The binder covers a largely helical surface of TerB, where hydrophobic side chains lie among acidic ones and a few loop residues. It is a 72-residue minibinder.

Target sequence: MLGKLKQKLEGSMNRFKGKTDFLEAVCAAAALVAAADGEIEDAEIKATIQGISSNPVLAGAFPSRQIEQTLEQMFERTKGRAGRMGLYGEIDDIKDDPEMAETVYLTALDISESDGQIEPEEKAVLEKIAAKLGLNPANYDV

Starting binder, the initial lead: SEEDDAIEERLRKIIEKIRKLVEQIEENEEDEELQERAMRMILMYQNLFNRQMREASPRVRRRAQPLYDAAN

Backbone model:
Amino acid sequence: MLGKLKQKLEGSMNRFKGKTDFLEAVCAAAALVAAADGEIEDAEIKATIQGISSNPVLAGAFPSRQIEQTLEQMFERTKGRAGRMGLYGEIDDIKDDPEMAETVYLTALDISESDGQIEPEEKAVLEKIAAKLGLNPANYDV
Amino acid sequence: SEEDDAIEERLRKIIEKIRKLVEQIEENEEDEELQERAMRMILMYQNLFNRQMREASPRVRRRAQPLYDAAN
Repeated sequence: MLGKLKQKLEGSMNRFKGKTDFLEAVCAAAALVAAADGEIEDAEIKATIQGISSNPVLAGAFPSRQIEQTLEQMFERTKGRAGRMGLYGEIDDIKDDPEMAETVYLTALDISESDGQIEPEEKAVLEKIAAKLGLNPANYDV
Repeated sequence: SEEDDAIEERLRKIIEKIRKLVEQIEENEEDEELQERAMRMILMYQNLFNRQMREASPRVRRRAQPLYDAAN
């Protein structure tokens, strides 16, 4: 039973291939969380790229170069209020696909937990992302 | 320490999420879409567990690993 379920998982991971809007939402959410305290250094950008690229769902769907380029673009957009509103718009754009929405939220949660604790600024961003996606954080948070 | 306690608490919460997802799969043998979604979430939480474990002290890792293995 579990072996057949794992084979079905391979199909599930391929479900997102070519879905550029999904990748943009994931990277927008990750960038918003990573930049939540207002300023981000190159080392933090590289760590976020690594965290996203090691995600088994995303690594199976998109080339690592595409993930890196998309995330770098989204980090630039975190620098201003209008940019950040646009990033929440990217997240909102995929809210009607529940599996995409769950994956976007869990990826953001993963990025926020990089040091074992979630800072208040990161938590506030996670709550806004969940609201945009129509998700209850209590169903996912750890 | 406080950091050790927070990390251990998170690891245990991740394990509980995985347990519940495995139960959903086992309880819904005929719902292929539910099982696929649950497996995807399990993979996401397994990834979180592995990343959180890298920040854990050796003592916390020794306590958490057997519980994780049992849940999967």

Nothing here is measured in a lab: the structures are computed, and each effect is judged from the modelled interface. Every step mutates the current lead and is compared with it.

Step 1. What do you expect Gln35Phe with Asn47Lys, both in binder helix 2, to do to target engagement?

Prediction: Probably much weaker engagement. Gln35 only grazes target Leu5, while Asn47 rests on target Pro56 and hydrogen-bonds to Asp110. The variant has no reliable placement, and neither mutation can be singled out. The lead is unchanged.

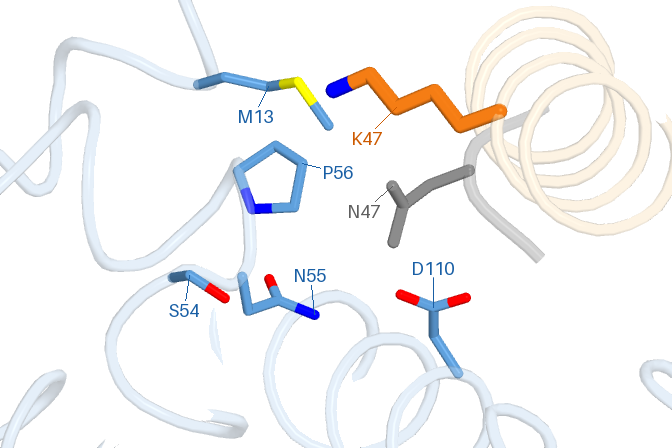
Asn47Lys near target Pro56 and Asp110, with the old side chain gray, the new one orange and target residues blue. These views use one predicted model apiece and draw its polar contacts as dashes; only those that persist from model to model count as bonds in the text.

Step 2. How would you sum up the binding consequence of Arg37Tyr, in helix 2?

Prediction: A steep decline. Arg37 lies against target Glu99 and forms a salt bridge with Glu102. With tyrosine, no convincing complex emerges, plausibly because this acidic patch loses a positive partner. The mutation is dropped.

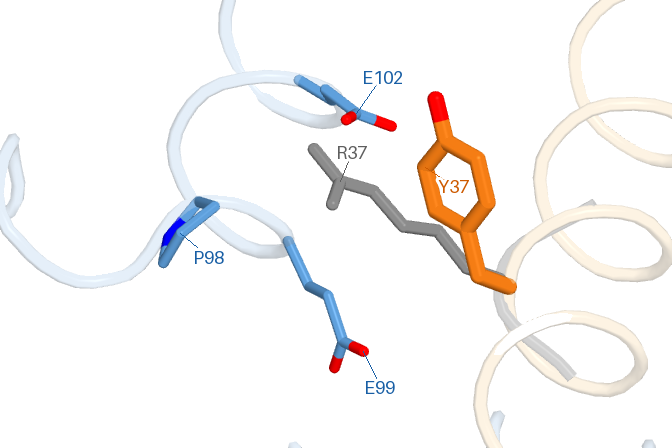
Arg37Tyr overlaid near target Glu99 and Glu102.

Step 3. Should Lys17Glu in helix 1, paired with Glu36Arg in helix 2, count as a gain-of-binding variant?

Prediction: No, it loses heavily. Lys17 hydrogen-bonds to the backbone of target Ala138 and Asn139 and touches Tyr140 and Val142, while Glu36 meets target Ser12. With both charges reversed, the binder's position becomes uncertain, and the pair is discarded.

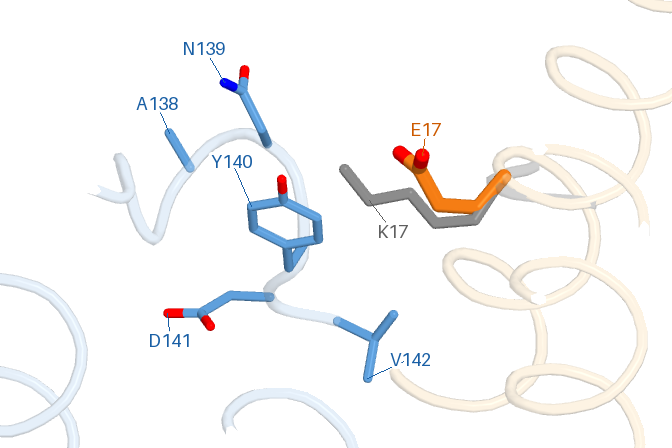
Lys17Glu overlaid near target Ala138, Asn139, Tyr140 and Val142.

Step 4. Say we engineer Glu36Arg alone. Gain, loss, or no real change in binding?

Prediction: Gain, giving a new lead. The binder shifts, and position 36 trades target Ser12 for a faint touch on Leu9. Binder Lys17 now hydrogen-bonds to the backbone of target Val142, and Lys20 replaces Lys13 and Ile14 against that valine. Arginine may suit the acidic surroundings, although its own contacts explain little. Lys17Glu thus looks like the liability in step 3, perhaps because glutamate cannot donate a hydrogen bond to backbone oxygen.

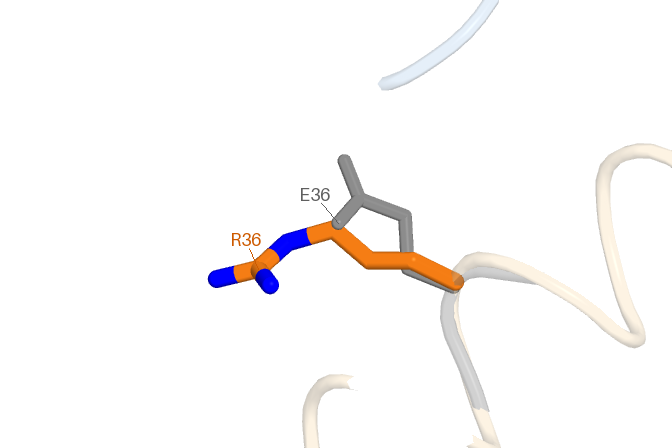
Glu36Arg overlaid, with no target residue close enough to draw.

Step 5. In your view, is Leu43Met, in helix 2, a gain or a loss for binding?

Prediction: Seemingly a wash. Leucine sits against target Lys6, and methionine against Leu9. One nonpolar contact appears to substitute for another, and the lead keeps leucine.

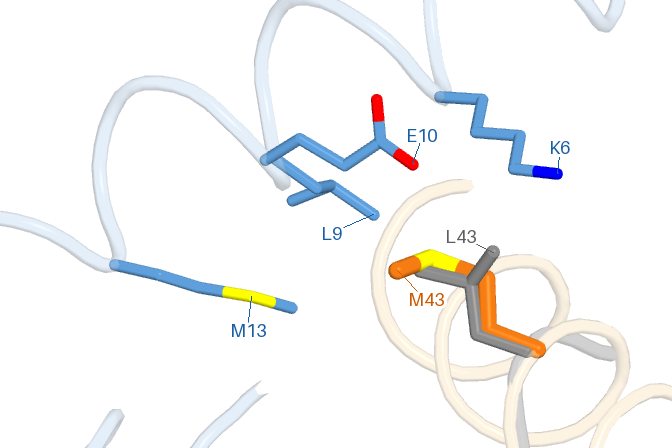
Leu43Met beside target Lys6 and Leu9.

Step 6. What does Asn47Pro do to the strength of the complex?

Prediction: Weakens it greatly. Asn47 lightly touches target Gly51, Ser54, Asn55, Pro56 and Asp110, whereas proline grazes only Asp110. The binder moves, its Arg40 leaving target Leu9 and its Met44 leaving Leu109. Proline lacks a backbone NH and may distort helix 2. Asparagine stays.

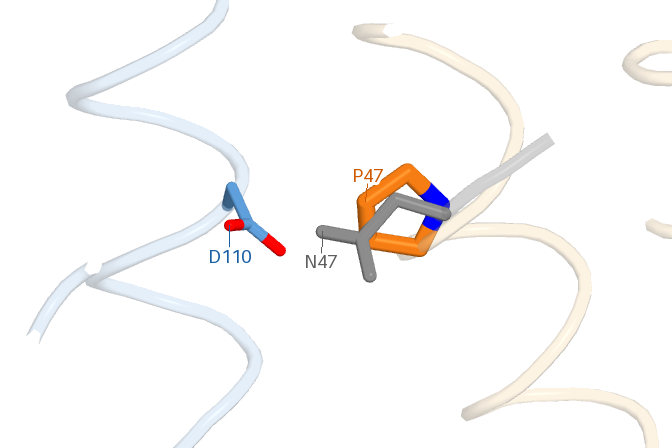
Asn47Pro overlaid near target Asp110.

Step 7. Predict the consequence of Gln46Asn, in helix 2, for target engagement.

Prediction: Probably far weaker engagement. Gln46 just reaches target Lys6, but asparagine, one carbon shorter, holds no steady contact. The binder shifts, and its Lys17, Lys20 and Leu21 yield target Val142 to earlier residues of helix 1. Reach may matter, though so light a contact hardly explains the size of the loss. Glutamine stays.

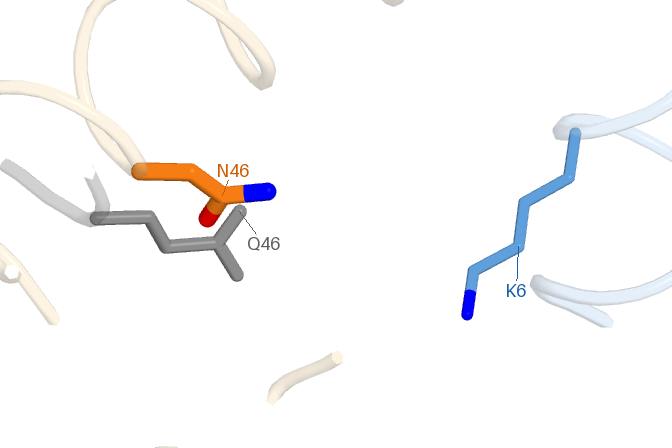
Gln46Asn near target Lys6.

Step 8. Describe the binding consequence of Arg10His, in helix 1.

Prediction: Improvement. Arg10 rests on target Gly116. Histidine keeps that contact, adds Ser114 and hydrogen-bonds to the backbone of Glu113, although binder Gln52 loses its bond to the Ser114 backbone. The compact ring seems to fit this helix end and loop better. This becomes the current lead.

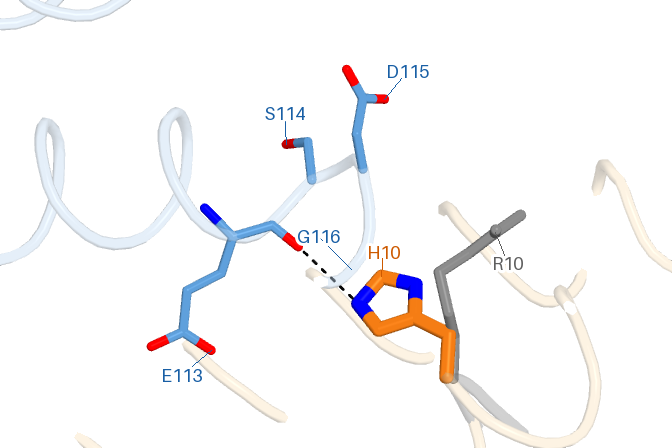
Arg10His beside target Glu113, Ser114 and Gly116.

Step 9. Should Asn47Phe be considered a gain-of-binding variant?

Prediction: No, it loses a great deal. Asn47 skims target Ser54, Asn55 and Pro56, and with phenylalanine the binder has no dependable placement. A large nonpolar ring may crowd this mostly polar spot. The mutation is rejected.

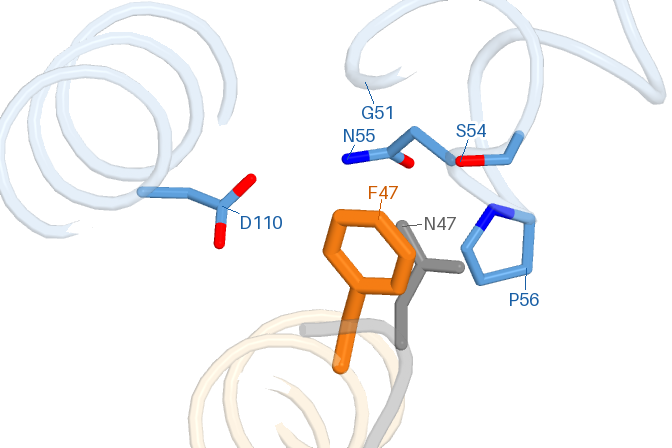
Asn47Phe near target Ser54, Asn55 and Pro56.

Step 10. Suppose we put Met39Phe into helix 2. Does binding rise, fall or hold?

Prediction: No real change. Both side chains lie against target Leu5, Lys6 and Leu9, suggesting room for either hydrophobic shape. Binder Val22 and Ile25 lose target Leu2, and binder Leu43 loses Lys6, at no evident net cost. Methionine is retained.

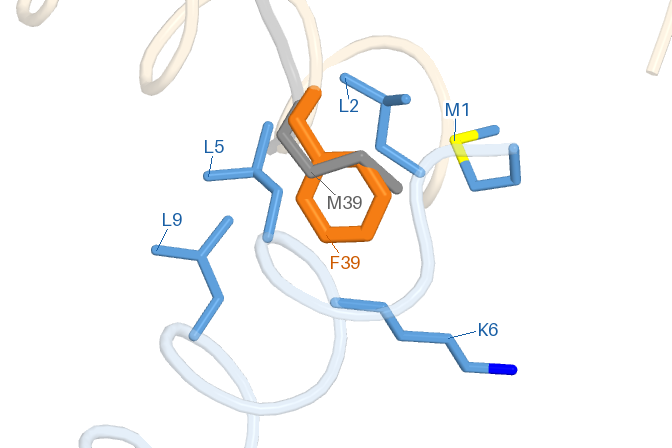
Met39Phe against target Leu5, Lys6 and Leu9.

Step 11. Would you call Asn47Phe with Asn72Gln, at the binder's C-terminus, a gain or a loss?

Prediction: Seemingly a large loss. Asn47 skims the target around Pro56, and Asn72 only brushes target Leu2. Again no trustworthy complex forms. Asn47Phe does this by itself, and Gln72 offers no rescue, so neither is kept.

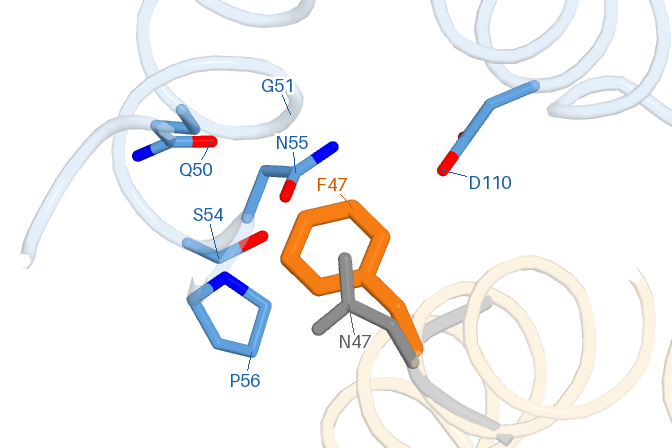
Asn47Phe overlaid near target Ser54, Asn55 and Pro56.

Step 12. What does Arg40Val, in helix 2, do to the strength of the complex?

Prediction: Weakens it sharply. Arg40 lies along target Leu9 and forms salt bridges with Glu99 and Glu102. Valine has neither the reach nor the charge, which probably explains why the binder finds no clear position. Arginine stays.

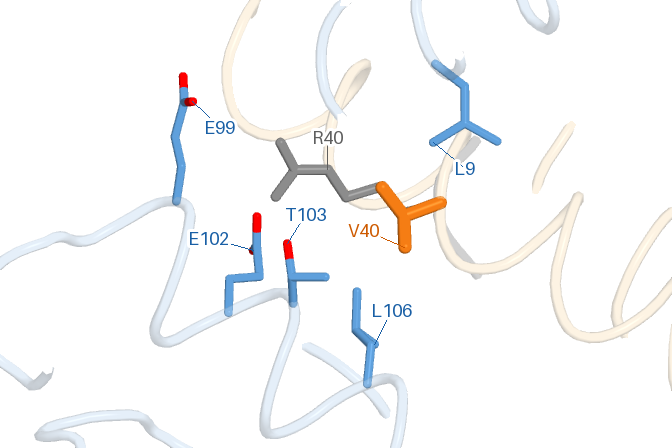
Arg40Val near target Leu9, Glu99 and Glu102.

Step 13. Predict how His10Arg with Met41Leu, in helices 1 and 2, affects target engagement.

Prediction: Probably much weaker engagement. The binder shifts, and Arg10 exchanges histidine's contacts for target Val142 and a salt bridge with Glu113. Met41 touches target Leu106, Tyr140 and Val142, but leucine meets only Glu102. Reversing step 8 and losing hydrophobic contact could both contribute. The pair is dropped.

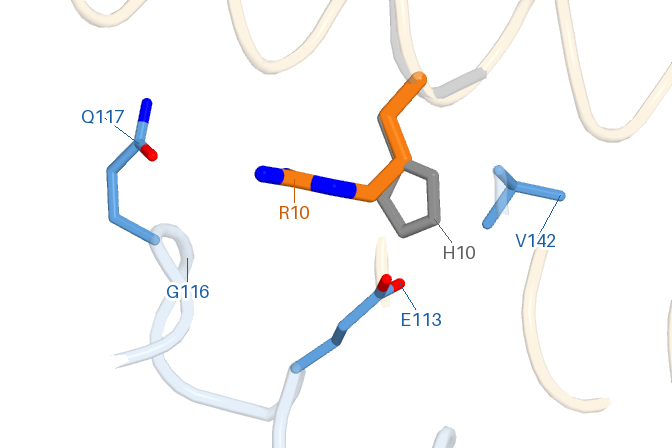
His10Arg overlaid near target Glu113, Gly116 and Val142.

Step 14. How would you briefly describe the binding consequence of Arg40His?

Prediction: A large decline. Histidine touches target Phe16 and Val57 and hydrogen-bonds to Glu99 and Thr103, but both of arginine's salt bridges vanish. The binder moves, pulling its His10 off target Ser114 and Gly116. Like valine, mostly neutral histidine seems unable to replace a long, positive side chain. The lead stands.

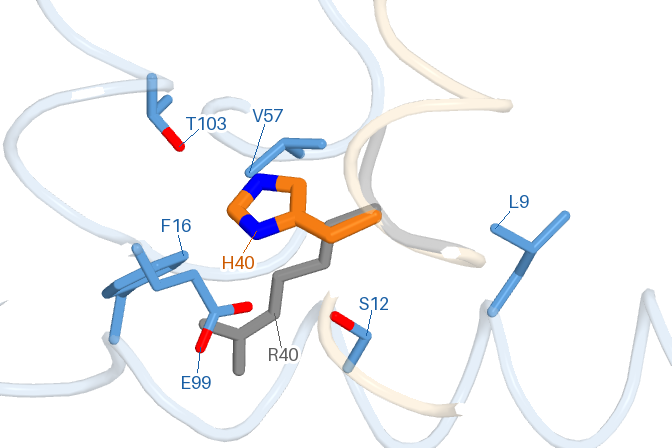
Arg40His overlaid near target Phe16, Val57, Glu99 and Thr103.

Step 15. Is Glu26Arg in helix 1, together with Leu43Met, a gain-of-binding variant?

Prediction: Yes, it gains binding, and both mutations enter the current lead. Position 26 swaps a glancing contact with target Met1 for one with Leu2. Met43 spans target Lys6, Leu9 and Met13, where leucine meets only Lys6. Broader packing may help, but Leu43Met is neutral on an earlier lead and Glu26Arg is untested alone, so the credit cannot be divided.

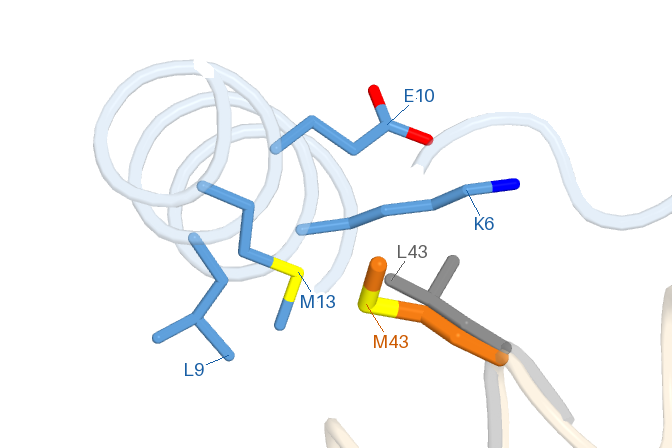
Leu43Met beside target Lys6, Leu9 and Met13.

Step 16. Say we introduce His10Arg and Met43Leu. Gain, loss, or no real change?

Prediction: Loss. Arg10 touches target Asp115 and Gly116 but lacks histidine's bond to the Glu113 backbone, and Leu43 retains only target Lys6. Binder Arg36 also loses a salt bridge with target Glu102, and binder Arg40 a hydrogen bond to Thr103. The result agrees with step 8, though either mutation may contribute. Neither is kept.

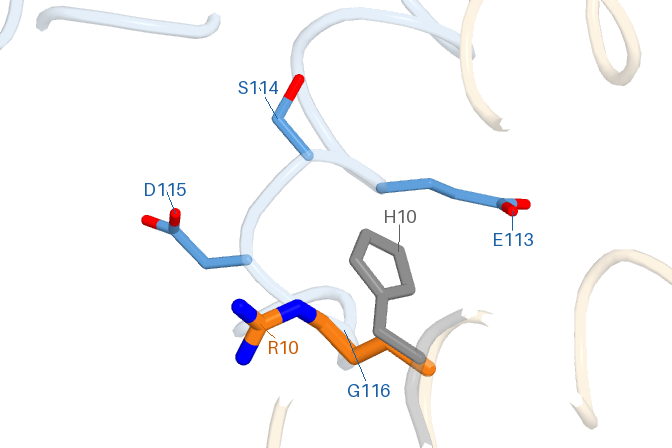
His10Arg beside target Glu113, Asp115 and Gly116.

The best design is the lead from step 15, carrying Arg10His, Glu26Arg, Glu36Arg and Leu43Met. It is predicted to bind far better than the start, with a confidently modelled interface.

Final binder: SEEDDAIEEHLRKIIEKIRKLVEQIRENEEDEELQRRAMRMIMMYQNLFNRQMREASPRVRRRAQPLYDAAN

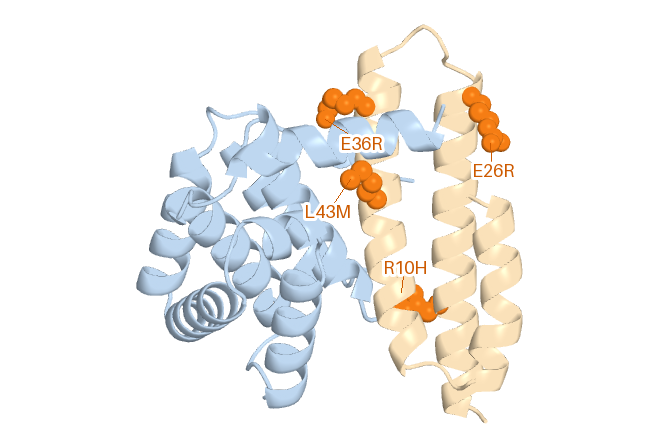
The final complex, with the target pale blue, the binder pale orange and side chains that differ from the start as orange spheres.

The predictions favor long, positive side chains facing the target's acidic patch around Glu99 and Glu102, with arginine at binder positions 36 and 40. Arginine is also preferred to tyrosine at 37, although it ends up against target Asn139 and Tyr140. Hydrophobic residues at binder positions 39 and 43 cover the target's first helix, with methionine or phenylalanine tolerated at 39. Binder Met41 meets target Tyr140 and Val142, and binder Met44 meets Leu106 and Leu109.

Around this core, the modelled interface favors binder His10 at the target Glu113 backbone, binder Lys17 at Val142, binder Gln46 reaching Lys6, and a small, polar Asn47 beside Pro56. The predictions argue against removing the charge at 37 or 40, shortening 46, placing proline or phenylalanine at 47, and probably making 17 acidic.